Designing a minibinder against glycine cleavage system H protein

A lysine on an exposed loop is the landmark of the glycine cleavage system H protein, where it carries the lipoyl group. The target here was an H protein from Pseudomonadota, and the binder was a 64-residue miniprotein. All structures and outcomes below were predicted by computation, and none was tested in the laboratory.

Target sequence: MNAPADLKYTNTHAWLEDMGDNKYRVGITDYAQDELGDIVYVEPPEVDKQYAQIEECAVVESVKSTSDIYCPLSGVVVEINPALEDSPEIINTEPYSDGWIFILKASDISEMDELIDADEYSALIEEG

Starting binder sequence: RVEFESFSPAMQERILRDFRPYIKREKKKEFGSAKGVPAGDRKRFVQMKFQEHLRAAAREVANQ

In silico complex, binder last:
Amino acid sequence: MNAPADLKYTNTHAWLEDMGDNKYRVGITDYAQDELGDIVYVEPPEVDKQYAQIEECAVVESVKSTSDIYCPLSGVVVEINPALEDSPEIINTEPYSDGWIFILKASDISEMDELIDADEYSALIEEG
Amino acid sequence: RVEFESFSPAMQERILRDFRPYIKREKKKEFGSAKGVPAGDRKRFVQMKFQEHLRAAAREVANQ
Repeated sequence: MNAPADLKYTNTHAWLEDMGDNKYRVGITDYAQDELGDIVYVEPPEVDKQYAQIEECAVVESVKSTSDIYCPLSGVVVEINPALEDSPEIINTEPYSDGWIFILKASDISEMDELIDADEYSALIEEG
Repeated sequence: RVEFESFSPAMQERILRDFRPYIKREKKKEFGSAKGVPAGDRKRFVQMKFQEHLRAAAREVANQ
């Protein structure tokens, strides 16, 4: 379950894919979905709403528990993944691809300095 | 409290298949027009409904 090398990560288990034009596609990691178990519901962030870095912006509900998703960069949500409404389990099966949750237009790109790369993230989850 | 993991794999699959569309409808019915509902109440709603669903499934198994 290796974290893809071309993504950025948070210590709260989000991944970010650079889409260009200060837009980032955001989901949760393979580690996070495995810890949650089977996902039954996703409450996405609000489209066109501004969130601050580390602000709670979405919710994932599993058979075990509820998990808050923290916004990885300050920005505005420009899209949400419509497939998750009917098929939230896509996050379990395709966490780094079809299981994305939202696209964020970042307002303060300097906040990328707080994010970590795949090697650092892999070390974080191995620590336990 | 009923544990999801106590069901057979086949029953787990059925439980998830039935619950996912059910909870989507129930959230829309309960919160579709109720702006300002605290996030904690929304989260408790899903877990409460899931436990109800698991208890119903357990009763079906016990009656077989």

The binder began with two helices against an acidic surface next to that lysine, the target's Lys64. Its first helix lay across the target's Asp38 to Glu43 and reached Glu85 to Glu89, while its second covered the stretch from Val59 to Asp68. Each design made one replacement in the running best, initially the starting binder, and was compared with it.

Design 1. Ala39Lys replaced an alanine in the binder's second helix that had no consistent contact with the target. Computed binding stayed about level, and the alanine was kept. The lysine formed salt bridges with the target's Glu56 and Asp68. Exposed ion pairs may only just repay the cost of displacing water and restraining a flexible side chain.

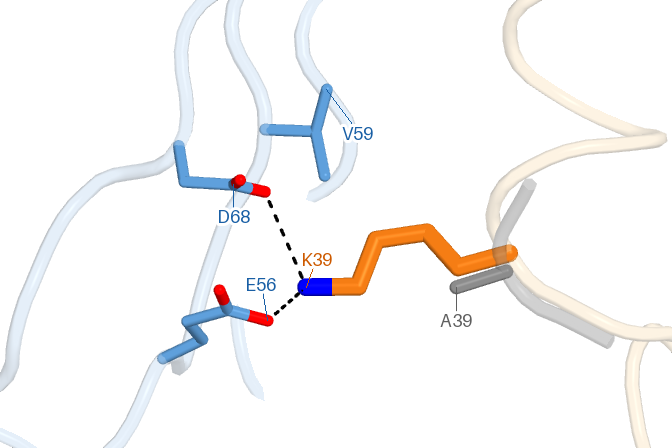
Ala39Lys near the target's Glu56, Val59 and Asp68, with the old side chain gray, the new one orange and target residues blue. These views use one predicted model apiece and draw its polar contacts as dashes; only those that persist from model to model count as bonds in the text.

Design 2. Phe50Tyr added a hydroxyl to a ring in the second helix that rested on the target's Val63. The variant scored far below the running best and had no reliable pose. The hydroxyl may have been hard to accommodate at this nonpolar contact.

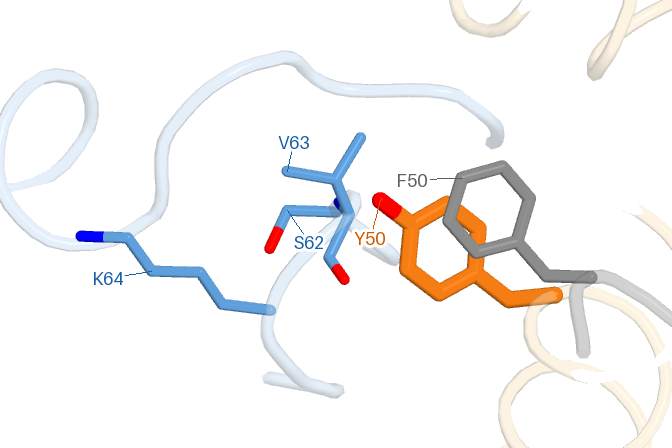
Phe50Tyr laid onto the earlier pose, with the target's Ser62, Val63 and Lys64.

Design 3. Leu16His changed a leucine in the first helix that lay against the target's Asp38. It was predicted to impair binding severely, and the binder could not be placed with confidence. Although histidine can pair with aspartate, the flat, polar ring was probably a poor substitute for leucine's hydrocarbon bulk.

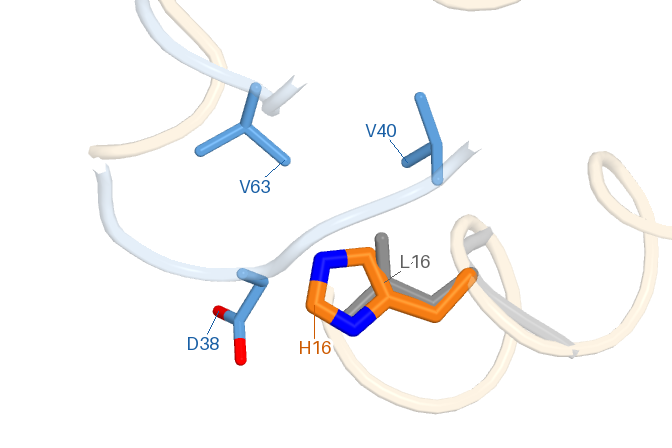
Leu16His laid onto the earlier pose, with the target's Asp38, Val40 and Val63.

Design 4. Arg20Tyr altered a residue of the first helix with several roles. The arginine hydrogen-bonded to the backbone of the target's Ile39, packed against Val40, Pro88 and Glu89, and formed a salt bridge with Glu89. The variant was far inferior by the score, with no dependable binding mode. Tyrosine offered bulk, but presumably could replace neither the charge nor the hydrogen-bonding geometry.

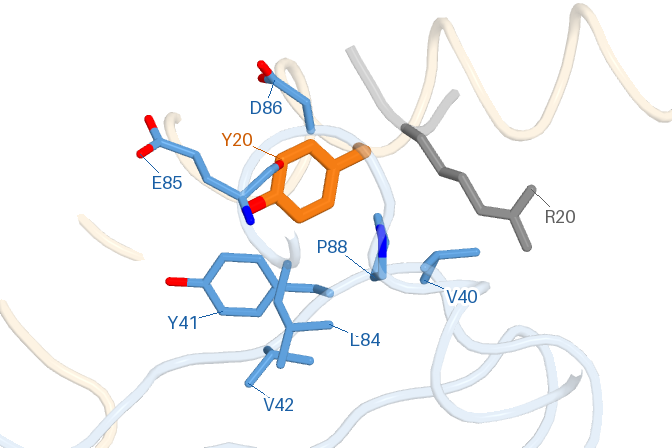
Arg20Tyr with the target's Val40, Tyr41, Glu85, Asp86 and Pro88.

Design 5. Lys27Leu replaced a lysine in the first helix that leaned on the target's Tyr41 and paired with Glu43. Computed binding went up, and this design became the running best. Leucine gave up the salt bridge but kept the Tyr41 contact. Elsewhere, the binder's Ser33 gained a hydrogen bond to the target's Glu43 and its Arg42 settled against Glu61, while its Lys24 stopped packing against Glu85. Leucine probably suited the aromatic ring better, and may have freed Glu43 for the serine.

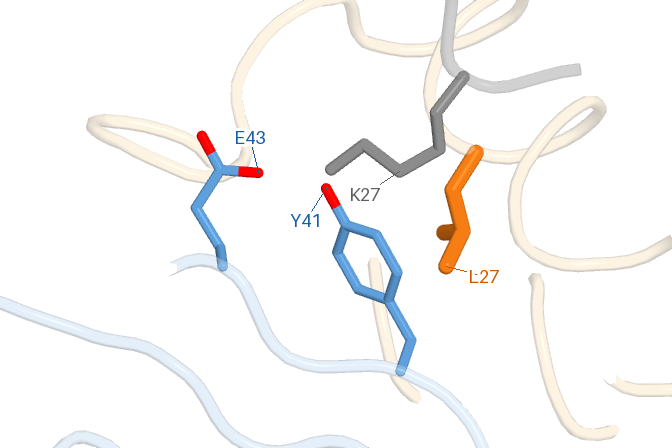
Lys27Leu with the target's Tyr41 and Glu43.

Design 6. Ala34Arg enlarged a residue in the loop between the binder's helices that sat against the target's Glu43 and Val59. The result was expected to be a much weaker binder. The pose shifted, and the arginine only grazed the target's Tyr41, Glu43 and Pro44. A few contacts formed elsewhere, but the binder's Ser33 lost its hydrogen bond, and its Ile23 and Lys24 lost their packing on Val40 and Tyr41, respectively. Arginine was probably too long for the space, whatever the attraction of the nearby glutamate.

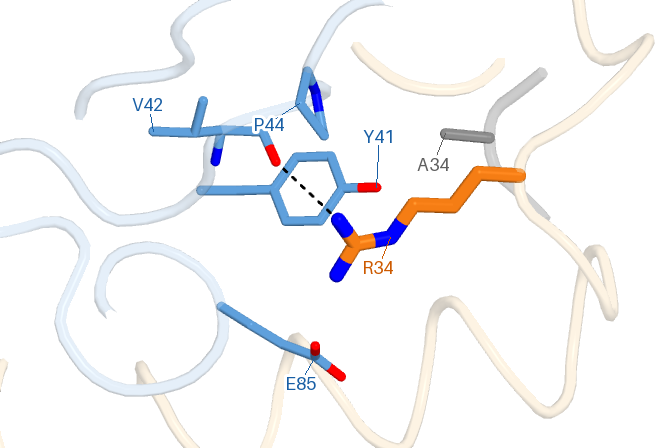
Ala34Arg, with the old binder laid onto the new pose, beside the target's Tyr41, Val42, Pro44 and Glu85.

Design 7. Lys28Arg exchanged one basic residue for another in the first helix, where the lysine scarcely reached the target's Tyr41. The replacement was predicted to improve binding and joined Lys27Leu in the running best. The arginine formed a salt bridge with the target's Glu85, and the binder's Lys24 gained a hydrogen bond to the backbone of that residue. The longer reach and broader charged group of arginine probably made the pairing possible.

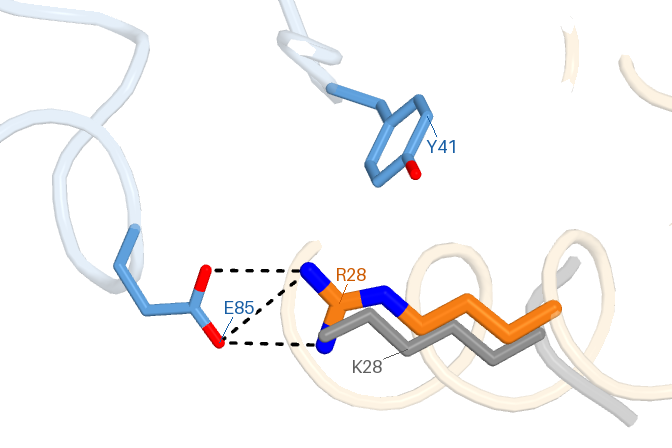
Lys28Arg with the target's Tyr41 and Glu85.

Design 8. Ala39Lys was tried on the new running best, in which the alanine brushed the target's Thr66. The variant scored below its parent and was dropped. The lysine packed against the target's Thr66 and Asp68 and formed a salt bridge with Asp68. These contacts did not explain the decline, but the comparison with design 1 showed that a replacement's effect could depend on its background.

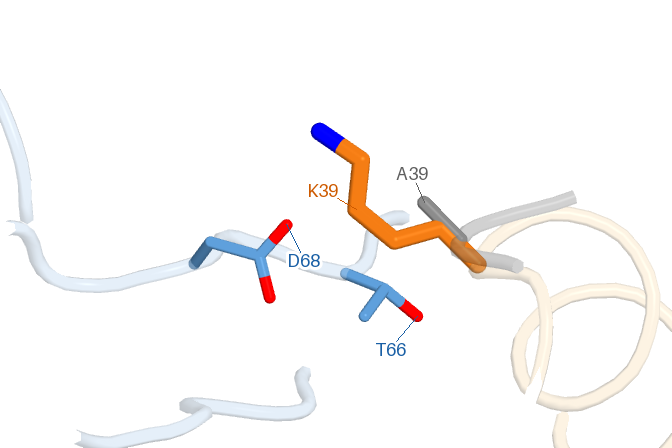
Ala39Lys with the target's Thr66 and Asp68.

Design 9. Arg20Tyr was also repeated, with the arginine still engaging the target's Ile39 backbone, Val40, Pro88 and Glu89. Computed binding fell steeply, and again no trustworthy pose emerged. The replacements at binder positions 27 and 28 evidently could not make up for the missing arginine.

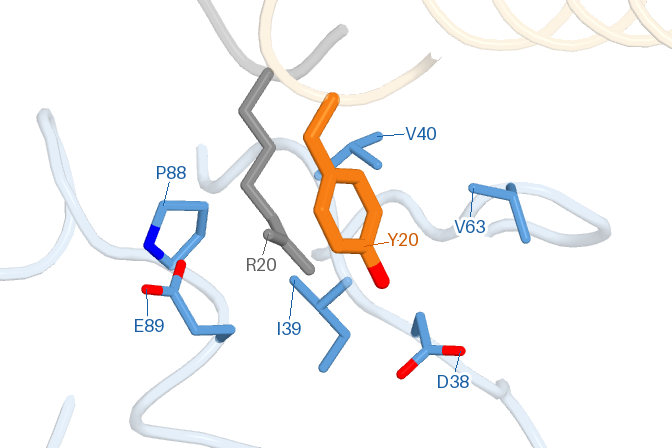
Arg20Tyr with the target's Asp38, Ile39, Val40, Pro88 and Glu89.

Design 10. Arg20Glu reversed the charge of the same residue, the partner of the target's Glu89. This design was far inferior by the score, and its placement was uncertain. A glutamate could not donate a hydrogen bond to the target's backbone and would probably be repelled by Glu89.

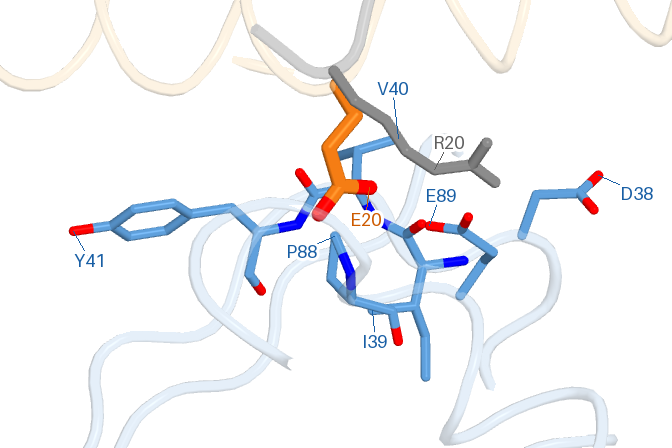
Arg20Glu laid onto the earlier pose, with the target's Asp38 to Tyr41, Pro88 and Glu89.

Design 11. Ser33Ala removed the hydroxyl through which the binder's loop hydrogen-bonded to the target's Glu43. It was predicted to impair binding greatly and left no convincing pose. So large an effect from so small a change suggested that this bond helped hold the loop in place.

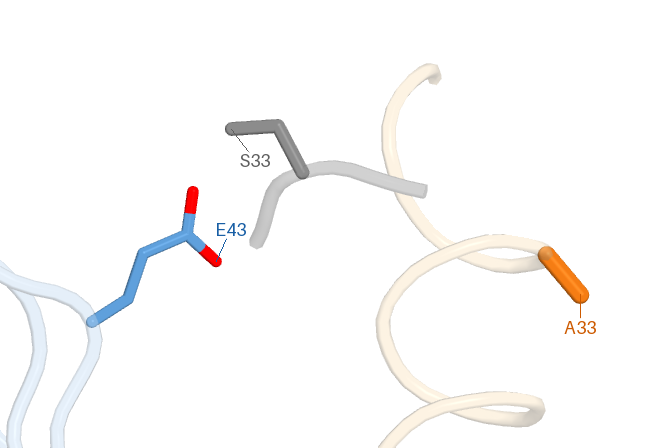
Ser33Ala laid onto the earlier pose, with the target's Glu43.

Design 12. Arg28Glu put an acid in place of the arginine paired with the target's Glu85. Computed binding went down, and the arginine was retained. The glutamate made only a glancing contact with the target's Tyr41. The binder's Lys24 regained packing against Glu85 but lost its bond to that residue's backbone and its salt bridge with Asp86, while the binder's Lys35 gained a hydrogen bond to the Cys57 backbone. Together with design 7, this suggested that position 28 was most useful when it could pair with Glu85.

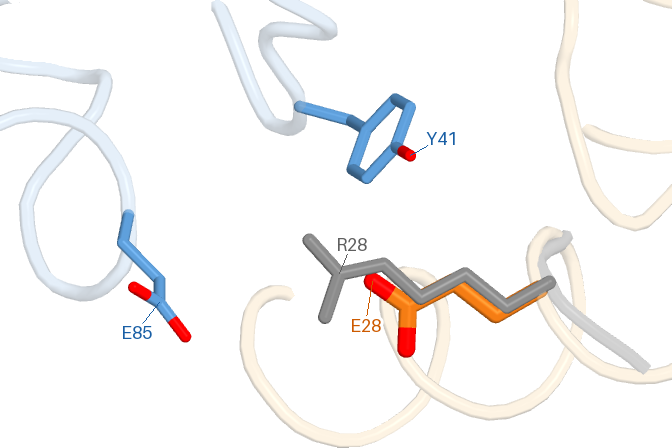
Arg28Glu with the target's Tyr41 and Glu85.

Design 13. Ser33Val placed a branched, nonpolar side chain where serine bonded to the target's Glu43. The variant was expected to be a far weaker binder, and its position on the target was unresolved. Neither alanine nor valine could stand in for serine, which pointed to the hydroxyl as the feature that mattered.

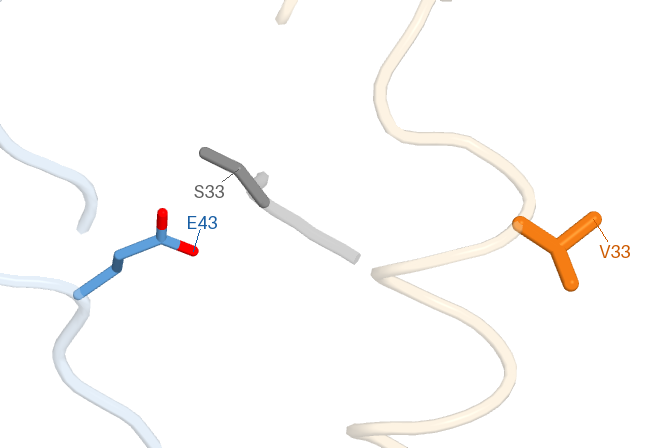
Ser33Val laid onto the earlier pose, with the target's Glu43.

Design 14. Arg20Lys kept the positive charge of the residue that bridged the target's Ile39 backbone and Glu89. It scored below the running best, though the drop was smaller than with tyrosine or glutamate. Lysine preserved the packing against the target's Val40, Pro88 and Glu89, as well as the salt bridge, but lost the backbone hydrogen bond. A long, basic side chain seemed sufficient to hold the pose, while arginine's forked tip could serve both polar partners at once.

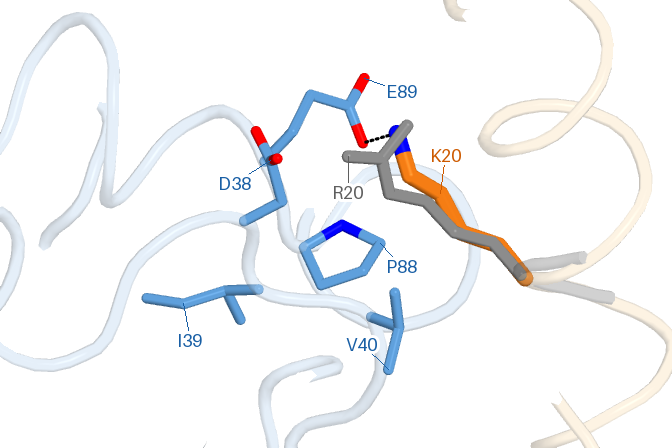
Arg20Lys with the target's Asp38, Ile39, Val40, Pro88 and Glu89.

Design 15. Lys24Gln neutralized a residue in the first helix that lay on the target's Tyr41, bonded to the Glu85 backbone and formed salt bridges with Glu85 and Asp86. Computed binding dropped sharply, and no well-defined complex was obtained. The shorter, uncharged glutamine presumably could not hold the two adjacent acids.

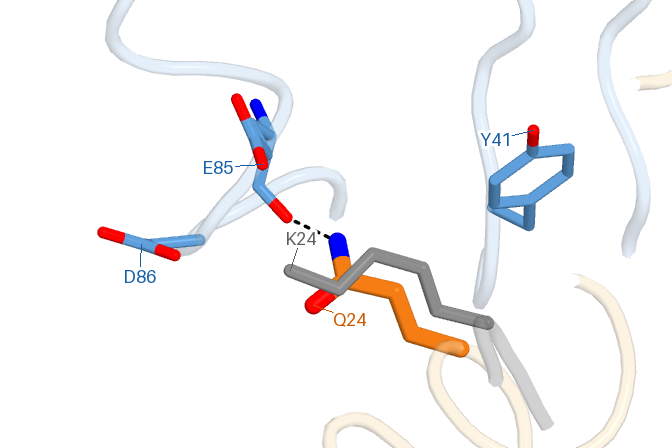
Lys24Gln with the target's Tyr41, Glu85 and Asp86.

Design 16. Ala34Val added two methyl groups to the loop alanine, which packed against the target's Glu43 and Val59 and bonded to Glu43 through its own backbone. This design was far superior by the score and became the running best. Valine kept all those contacts and also reached the target's Tyr41. The binder's Lys35 gained a hydrogen bond to the Cys57 backbone, and its Arg42 gained one to Thr66. The compact branch probably filled a small hollow without displacing the loop, as arginine appeared to have done.

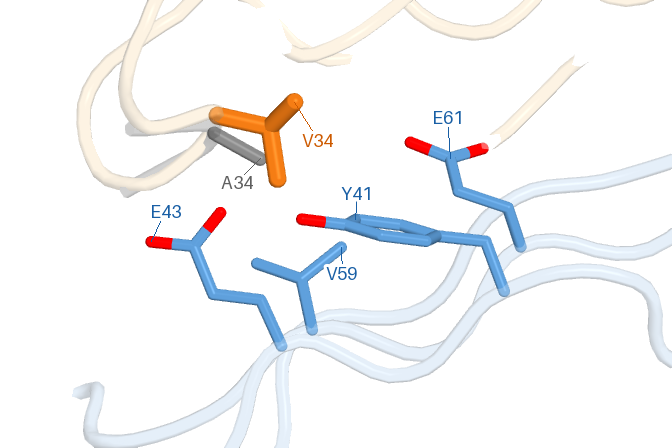
Ala34Val with the target's Tyr41, Glu43, Val59 and Glu61.

Design 17. Val34Tyr introduced an aromatic ring where valine nestled among the target's Tyr41, Glu43 and Val59. The variant scored far below the running best. Tyrosine made only faint contact with Glu43, and the hydrogen bonds from the binder's Ser33 to Glu43 and from its Arg42 to Thr66 disappeared. Like arginine, it was probably too large and pushed the loop away.

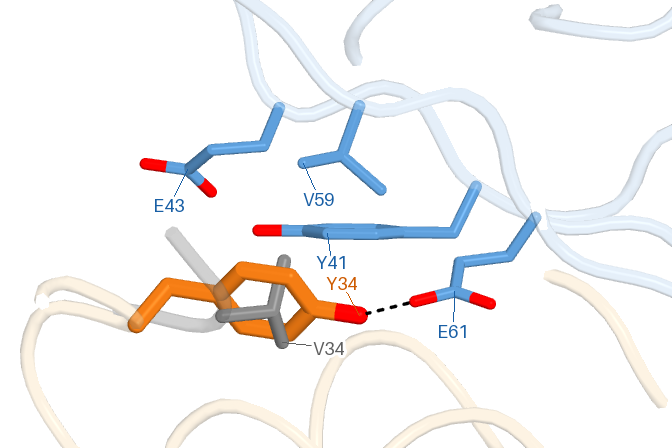
Val34Tyr with the target's Tyr41, Glu43, Val59 and Glu61.

Design 18. Ala39Gln offered a neutral, polar side chain where alanine lightly touched the target's Thr66. Computed binding was essentially unchanged, and the running best stood. Glutamine packed against Thr66 and hydrogen-bonded to the target's Asp68. As with lysine, extra contacts at this apparently peripheral position brought no predicted benefit.

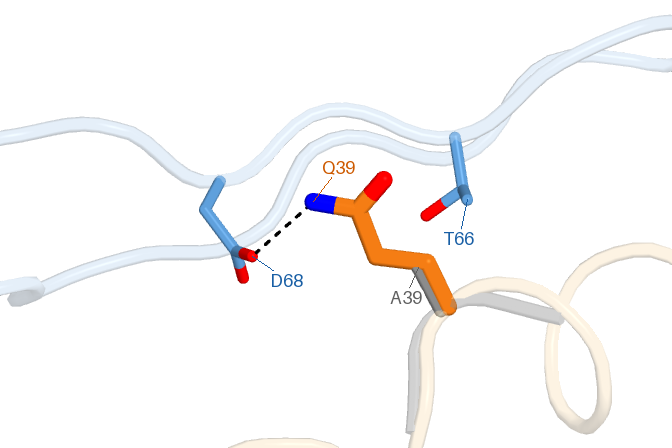
Ala39Gln with the target's Thr66 and Asp68.

The best design overall was design 16, which carried Lys27Leu + Lys28Arg + Ala34Val. It scored far above the starting binder, and its interface was predicted with confidence.

Final binder sequence: RVEFESFSPAMQERILRDFRPYIKRELRKEFGSVKGVPAGDRKRFVQMKFQEHLRAAAREVANQ

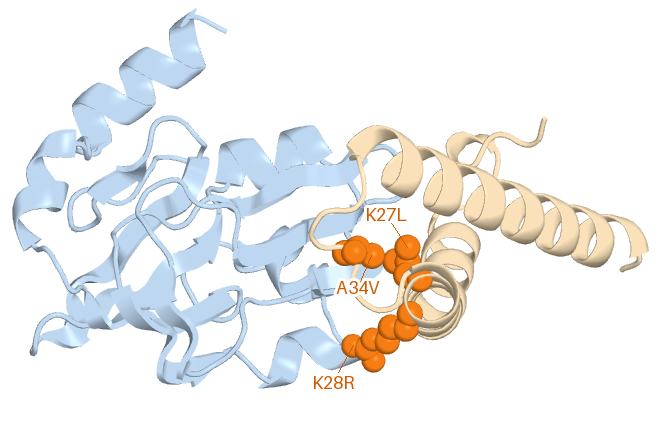
The final complex, with the target pale blue, the binder pale orange and the side chains that differ from the start shown as orange spheres.

Against this target, the predictions favored basic side chains along the binder's first helix, facing the acidic patch. Arginine was preferred at position 20, where it joined the target's Ile39 backbone to Glu89. Lysine at 24 engaged Glu85 and Asp86, and arginine at 28 added a second link to Glu85. Beside these, the predictions favored close nonpolar packing: leucine at 16 against the target's Asp38, leucine at 27 on Tyr41, valine at 34 among Tyr41, Glu43 and Val59, and phenylalanine at 50 on Val63. Position 33 did best with serine's hydroxyl directed at Glu43. The binder's Phe19, Ile23, Lys35, Arg42 and Gln47 completed the interface, the last bonding to the backbone of the target's Lys64, but none of them was varied.

The predictions disfavored acids at binder positions 20 and 28, loss of charge at 20 or 24, loss of the hydroxyl at 33, large side chains at 34, and the more polar replacements tried at 16 and 50. Position 39 gained nothing from lysine or glutamine, so a new salt bridge or hydrogen bond was not in itself enough to raise predicted binding.